Shaping a minibinder against a radical SAM protein

A leucine at the end of a helix stands out on this target, a radical SAM protein from Enterobacteriaceae. The starting design, a 74-residue minibinder, gathers side chains from its first and fourth helices around it.

Target: MTGRQDIVVTNDQIQIIVNHQNSQQPQQLYRNLQRLGLRYVHFIPLLESDGNGVLTADSLCSADWGRFLNSVFDIWVREDIQRISVRIFDETLQHWCERRKYAETPDTTLLSAECQMCSFLRFCRGGCPEHRDSRGRNRLCEGYQAFFNYTSPHMRVMRDLLKQHRSPEELMAMLR

Starting binder: MKRRFSKKALIEELIILLIMGKPDAFRKYSVYEVKGISDEEIRRILREDLQLSEETIDRFVEEIKKNAGEEAEQ

This is the structural model for those sequences.
Amino acid sequence: MTGRQDIVVTNDQIQIIVNHQNSQQPQQLYRNLQRLGLRYVHFIPLLESDGNGVLTADSLCSADWGRFLNSVFDIWVREDIQRISVRIFDETLQHWCERRKYAETPDTTLLSAECQMCSFLRFCRGGCPEHRDSRGRNRLCEGYQAFFNYTSPHMRVMRDLLKQHRSPEELMAMLR
Amino acid sequence: MKRRFSKKALIEELIILLIMGKPDAFRKYSVYEVKGISDEEIRRILREDLQLSEETIDRFVEEIKKNAGEEAEQ
Repeated sequence: MTGRQDIVVTNDQIQIIVNHQNSQQPQQLYRNLQRLGLRYVHFIPLLESDGNGVLTADSLCSADWGRFLNSVFDIWVREDIQRISVRIFDETLQHWCERRKYAETPDTTLLSAECQMCSFLRFCRGGCPEHRDSRGRNRLCEGYQAFFNYTSPHMRVMRDLLKQHRSPEELMAMLR
Repeated sequence: MKRRFSKKALIEELIILLIMGKPDAFRKYSVYEVKGISDEEIRRILREDLQLSEETIDRFVEEIKKNAGEEAEQ
């Protein structure tokens, strides 16, 4: 009985499908990535339904997703800004730096009315379409909100440094 | 997709175990499977099949050998 392949490593990039089990030790996981010299990391949360539409036991719950991301971010923001690319961290910072309206993208108009009024919409953009429920809400919404809330003070400092043509890695020195 | 070469599949699995931090599984798996694969063959697999940089290859080889060497202490 062969399990699904949750980790793909190629070209110094790693893609990790984050599930219930591997989300429980985020610091150990990230420290291992650091030790192995991987420079590009893409975390993909697992949401898997059985034949009745019920999420499997391997699926990641929203609270665990938020805790996973925040635990990894705590290490990354202190040690690895501009040294290791973590895709969701880079994308979130990019969105903090953008001045364009996000509600104008066509895909956001298919989201629930609740999402369209959400102050975090410009960051989450509704998440992966495959992770949305029938009302257009990301099933991991609470986890993403916890992440955006938790990281926003640091992201704003990095944005402000970039606006001044300074490296966001200066934040690492400030946090020592 | 099924792998036809056990050495490549072995190296890939060892990397996964290192990333997941499962030292007991790594030691048991590596004791029986990694013997007989030269450093150069491991490096070739990492370079050609996984397209890793020389820096990353060095770190993986170090970690593989370190964790496999623990079997010799018994």

Every structure and binding effect here is computed rather than measured. Each step makes replacements in the incumbent, the best binder so far.

Q: Binder I16 touches target I7, L18 meets target N32 and L36, and L52 touches target T10. Is I16→R/L18→R/L52→M a predicted gain-of-binding variant?

A: No, it loses predicted binding and has no reliable placement. Charged arginines probably suit these greasy contacts poorly, though no replacement is tested alone.

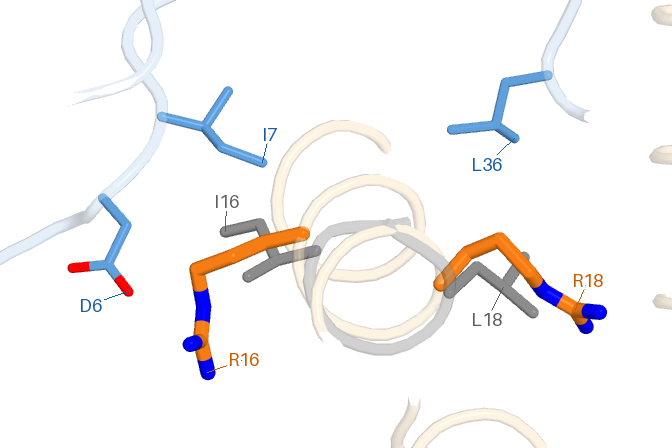
I16→R/L18→R near target D6, I7 and L36, with old side chains gray, new ones orange and target residues blue. In every panel, a dashed line is a polar contact in that particular model; some don't hold up in repeat predictions, and the text doesn't count them.

Q: Binder L18 and F60 share target L36, while L52 rests on target T10. Could you tell me whether L18→A/L52→Q/F60→N gains or loses modelled affinity?

A: It loses a great deal, and no dependable pose emerges. Smaller or more polar side chains may strip the cover from the target's leucines.

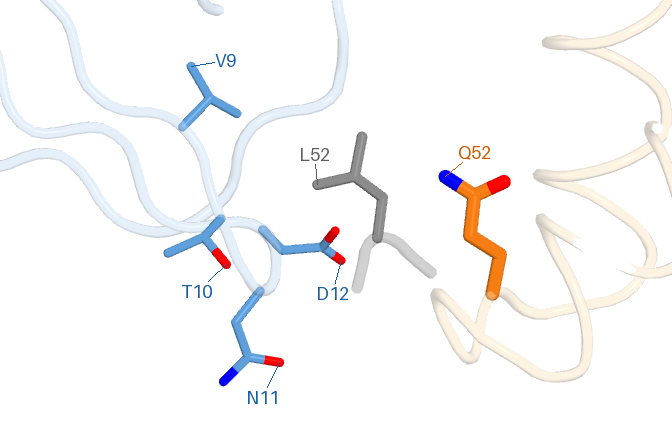
L52→Q, overlaid on the incumbent's pose, near target V9 through D12.

Q: Binder M20 lies against target I7 and N22, and R59 against target L36 and G37. With M20→Q/R59→Y, does the predicted hold change?

A: Yes, it weakens sharply, leaving the placement uncertain. Glutamine may be too polar for target I7, but the tyrosine could also be responsible.

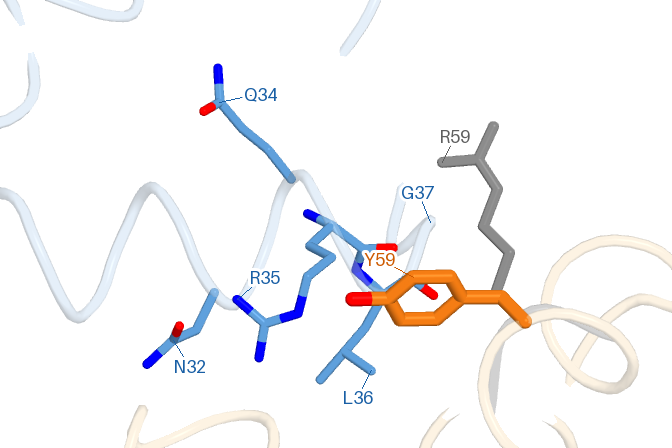
R59→Y, overlaid on the incumbent's pose, near target R35, L36 and G37.

Q: In a binder loop, L52 touches target T10 and S53 hydrogen-bonds to target D12. Where does L52→R/S53→E land relative to the incumbent?

A: Far below it in predicted binding, without a settled pose. Glutamate plausibly repels the aspartate that serine partners.

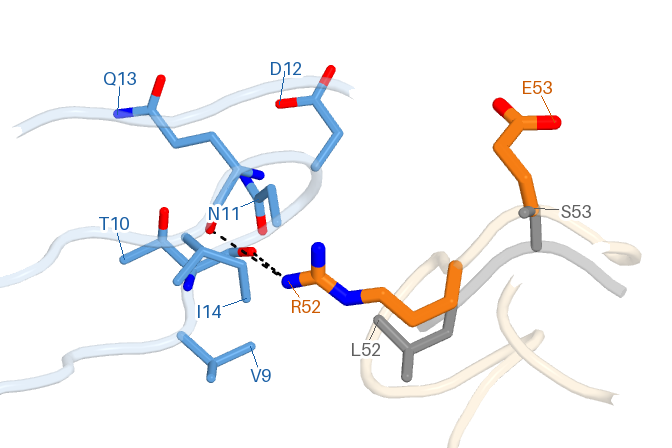
L52→R/S53→E beside target V9 through I14.

Q: Binder I16 touches target I7, I19 nestles among target I7, I14, L33 and L36, and S53 bonds to target D12. Does I16→M/I19→Q/S53→D sort as stronger, weaker or unchanged?

A: Much weaker, the prediction says, with no clear docking. Burying a polar amide and putting an acid beside target D12 could both be costly.

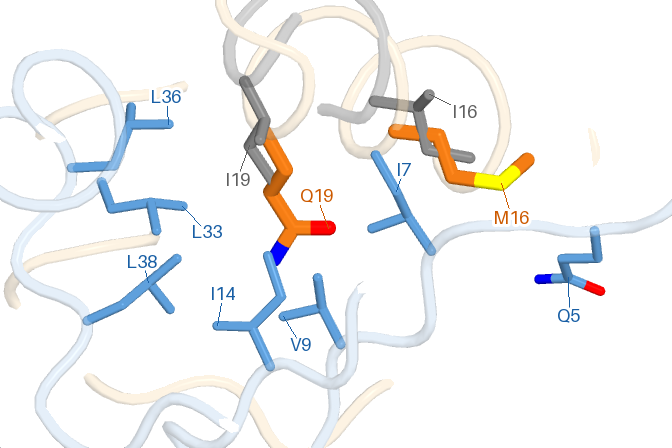
I16→M/I19→Q, overlaid on the incumbent's pose, near target I7, I14, L33 and L36.

Q: Binder I16 leans on target I7, and F60, in the fourth helix, covers target L36 and L38. Should I16→A/F60→H count as a gain?

A: No, predicted binding drops steeply and the pose is unresolved. Both replacements reduce hydrophobic surface, which this patch probably needs.

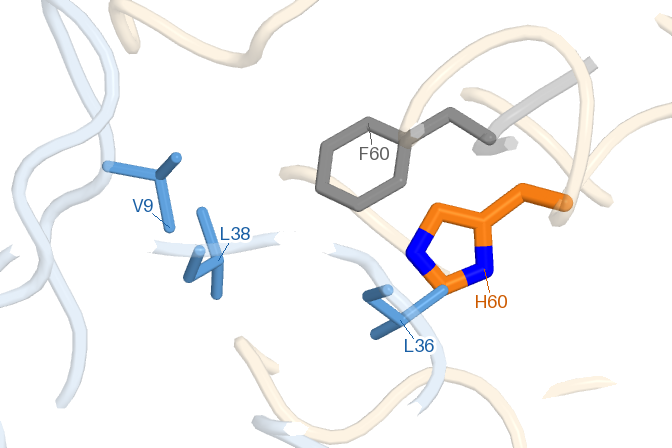
F60→H, overlaid on the incumbent's pose, near target V9, L36 and L38.

Q: Binder E12, in the first helix, has no lasting contact, and loop residue Q51 grazes target T10, N11 and D12. Does E12→Q/Q51→K gain or lose affinity?

A: It gains predicted affinity and becomes the incumbent. K51 settles against target N11, while Q12 still lacks a steady partner. The more positive charge may help near acidic target D12, though neither replacement can claim sole credit.

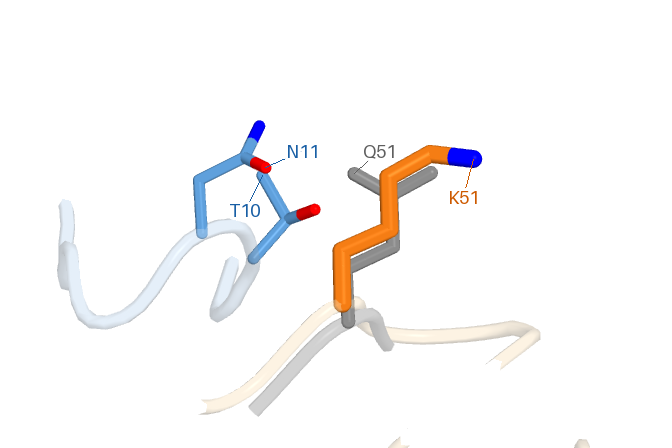
Q51→K beside target T10 and N11.

Q: Binder L50, in the third helix, makes backbone hydrogen bonds with target T10 and N11. If we swap in L50→F, does the binder hold on differently?

A: Yes, it is predicted to hold better, and F50 stays. Those bonds persist; elsewhere, binder L18 regains a backbone bond to target N32, and binder F60 loses a contact with target V9. These shifts do not clearly explain the gain.

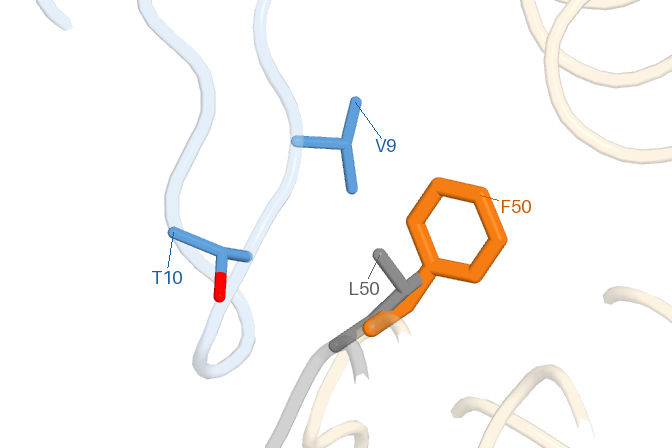
L50→F beside target V9 and T10.

Q: Binder L52 now only brushes target V9 through D12. Where does L52→Y land?

A: Far below the incumbent in modelled binding, with no trustworthy pose. Such light contacts hardly explain this; perhaps the loop cannot accommodate a bulky ring.

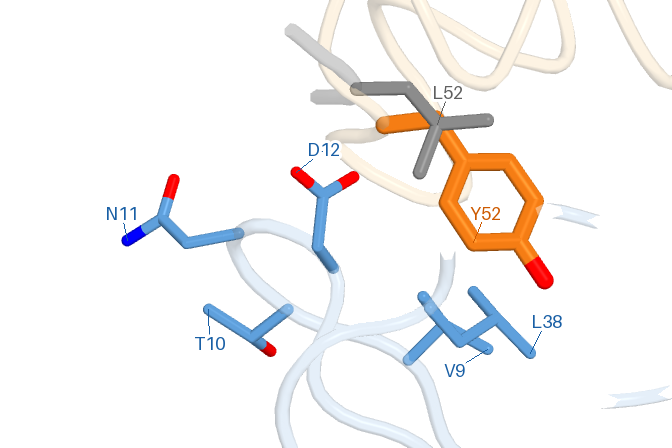
L52→Y near target V9 through D12 and L38.

Q: Binder L52 skims that same stretch, and R59 lies over target L36 and G37. Which bin takes L52→M/R59→P: stronger, weaker or no change?

A: Much weaker, by prediction. M52 reaches target V9, but P59 only grazes target R35 through G37. Proline lacks a backbone amide hydrogen and may disrupt the fourth helix.

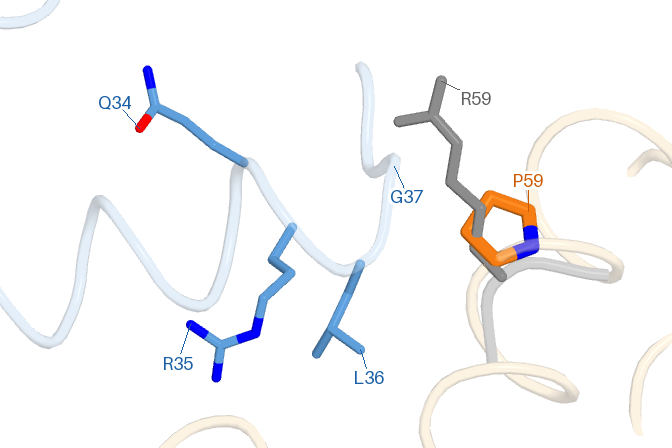
R59→P beside target Q34 through G37.

Q: Binder G21, in the loop after the first helix, scarcely reaches target Q28 and N32. Is G21→L a gain-of-binding variant?

A: No, it loses heavily in predicted binding and cannot be placed reliably. Leucine may fit this turn poorly.

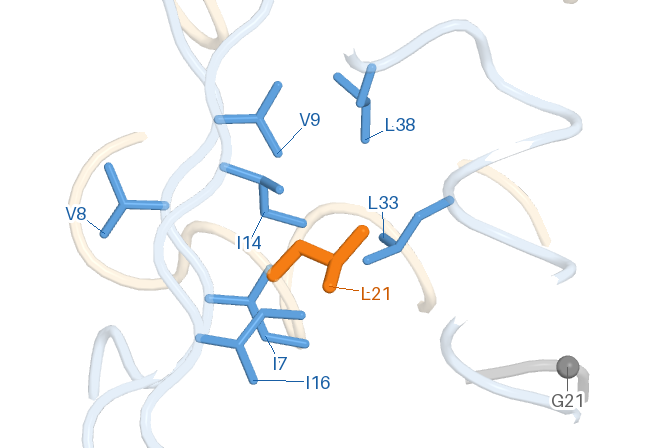
G21→L, overlaid on the incumbent's pose, with target I7, I14, I16 and L33.

Q: Binder G21 has only those faint contacts, and T56, in the fourth helix, hydrogen-bonds to target D12. Would you expect G21→P/T56→V to gain or lose affinity?

A: It gains computed affinity, and both replacements carry forward. P21 sits against target Q25, Q28 and L29, while V56 trades the hydrogen bond for packing against target D12. Proline's compact ring may brace the turn where leucine does not, though valine could contribute too.

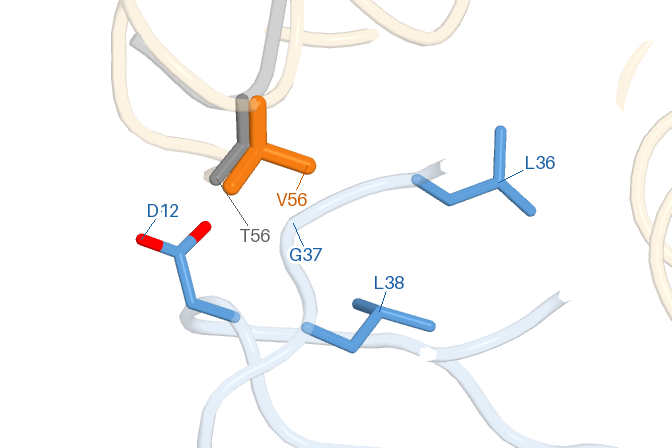
T56→V near target D12, L36, G37 and L38.

Q: Binder S53 hydrogen-bonds to target D12, and E63 rests on target R35 and L36. Does S53→K/E63→Y alter the hold?

A: Yes, the predicted hold is far weaker. Y63 keeps the same neighbors, and K53 forms a salt bridge with target D12 but approaches positively charged target R39. Repulsion and the loss of serine's hydrogen bonds may outweigh the new bridge.

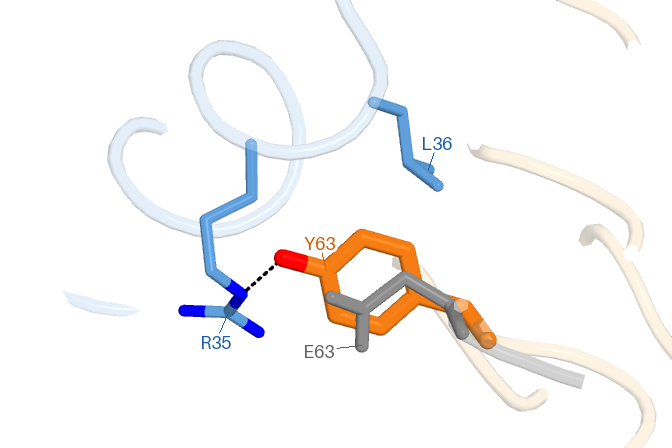
E63→Y beside target R35 and L36.

Q: Binder I19 sits among target I7, I14, L33 and L36, M20 touches target I7 and N22, and G69 has no steady partner. Where does I19→V/M20→L/G69→E land?

A: Above the incumbent in predicted binding, so it takes over. V19 lets go of target L36 but keeps its other contacts, L20 retains target I7, and E69 stays unengaged. Fewer contacts do not explain a gain; glutamate might stabilize the fourth helix better than glycine.

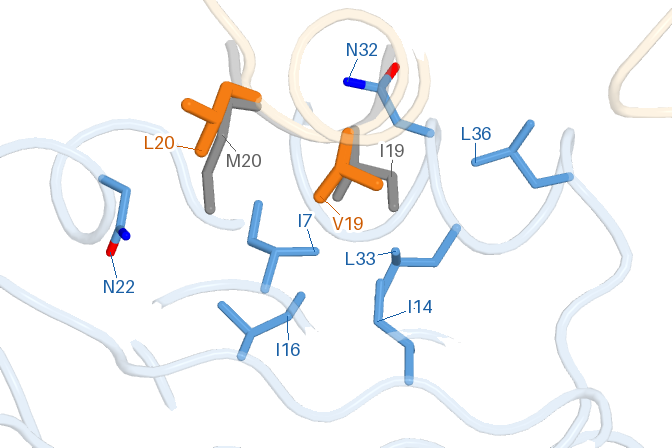
I19→V/M20→L near target I7, I14, N22, L33 and L36.

Q: Binder R3 makes no stable contact, while P21 meets target Q25, Q28 and L29. Is R3→L/P21→I stronger, weaker or unchanged?

A: Far weaker in the model, with no convincing pose. Echoing leucine, this suggests that the turn dislikes branched side chains, although R3→L is not ruled out.

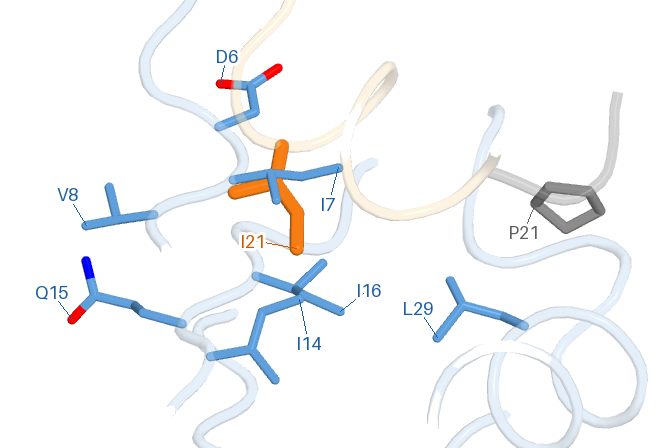
P21→I, overlaid on the incumbent's pose, with target I7, I14, I16 and L29.

Q: Binder F26, in the second helix, touches target M1, and K51 touches target N11. Should F26→Y/K51→E be considered a gain?

A: No, predicted binding is about neutral, and the incumbent stays. Both contacts fade to a light touch, suggesting that neither they nor the lysine's charge is essential here.

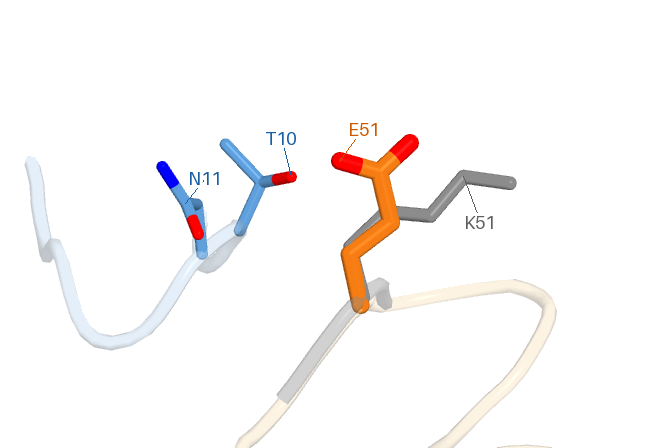
K51→E beside target T10 and N11.

Q: Binder A9, in the first helix, rests on target T2. Does A9→E gain or lose modelled affinity?

A: Neither, so alanine remains. Glutamate has no steady contact, implying that this edge contributes little.

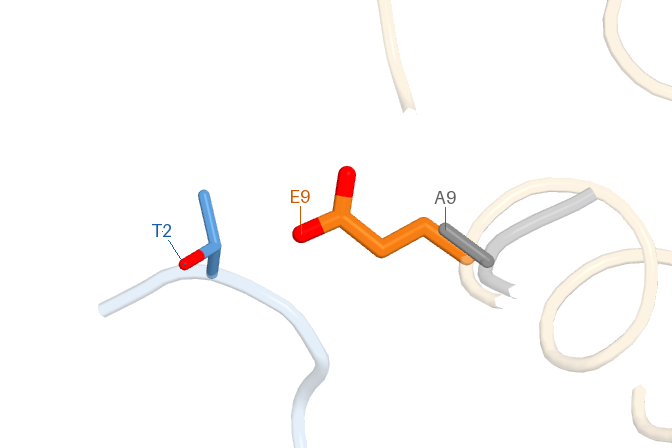
A9→E beside target T2.

Q: Binder loop residues F5 and K22 touch target M1 and Q25, respectively. With F5→L/K22→S, is the predicted hold any different?

A: Not really, and the incumbent stands. Both contacts disappear, so they are probably peripheral.

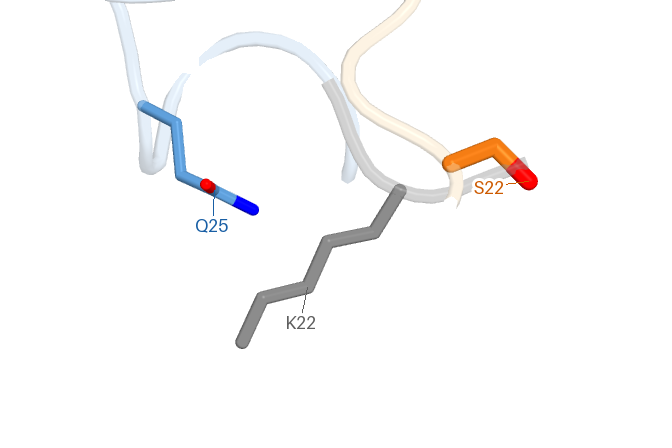
K22→S beside target Q25.

The best design overall carries E12→Q/I19→V/M20→L/G21→P/L50→F/Q51→K/T56→V/G69→E. It has a confidently modelled interface and is predicted to bind far better than the start.

Final binder: MKRRFSKKALIQELIILLVLPKPDAFRKYSVYEVKGISDEEIRRILREDFKLSEEVIDRFVEEIKKNAEEEAEQ

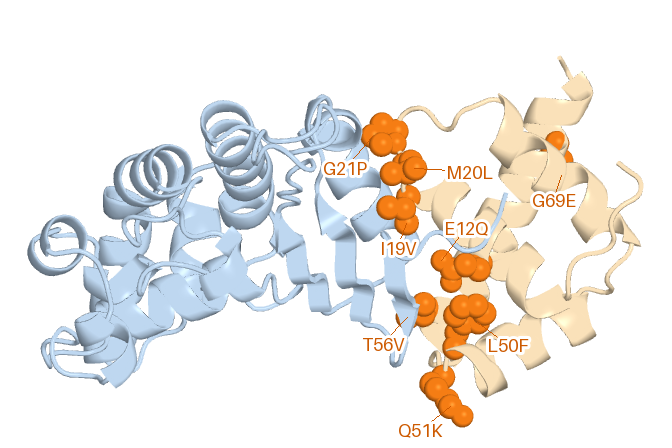
The final complex, with the target pale blue, the binder pale orange and side chains that differ from the start as orange spheres.

The predictions favor a hydrophobic center. Aliphatic side chains at binder positions 15, 16 and 18 through 20 cover target I7, V9, I14, L33 and L36, while binder F60 covers target L36 and L38. The long side chains of binder R59 and E63 flank that patch, and proline at binder position 21 fits against target Q25, Q28 and L29.

Along the target's T10 to D12 stretch, they favor backbone hydrogen bonds with phenylalanine at binder position 50, leucine at 52, a small hydrogen-bonding serine at 53 and valine at 56. Binder positions 5, 9, 22, 26 and 51 appear tolerant. With the caveat that most replacements come in groups, the predictions argue against polar or charged groups in the hydrophobic center, either charge at 53, tyrosine at 52, branched side chains at 21 and proline within the fourth helix.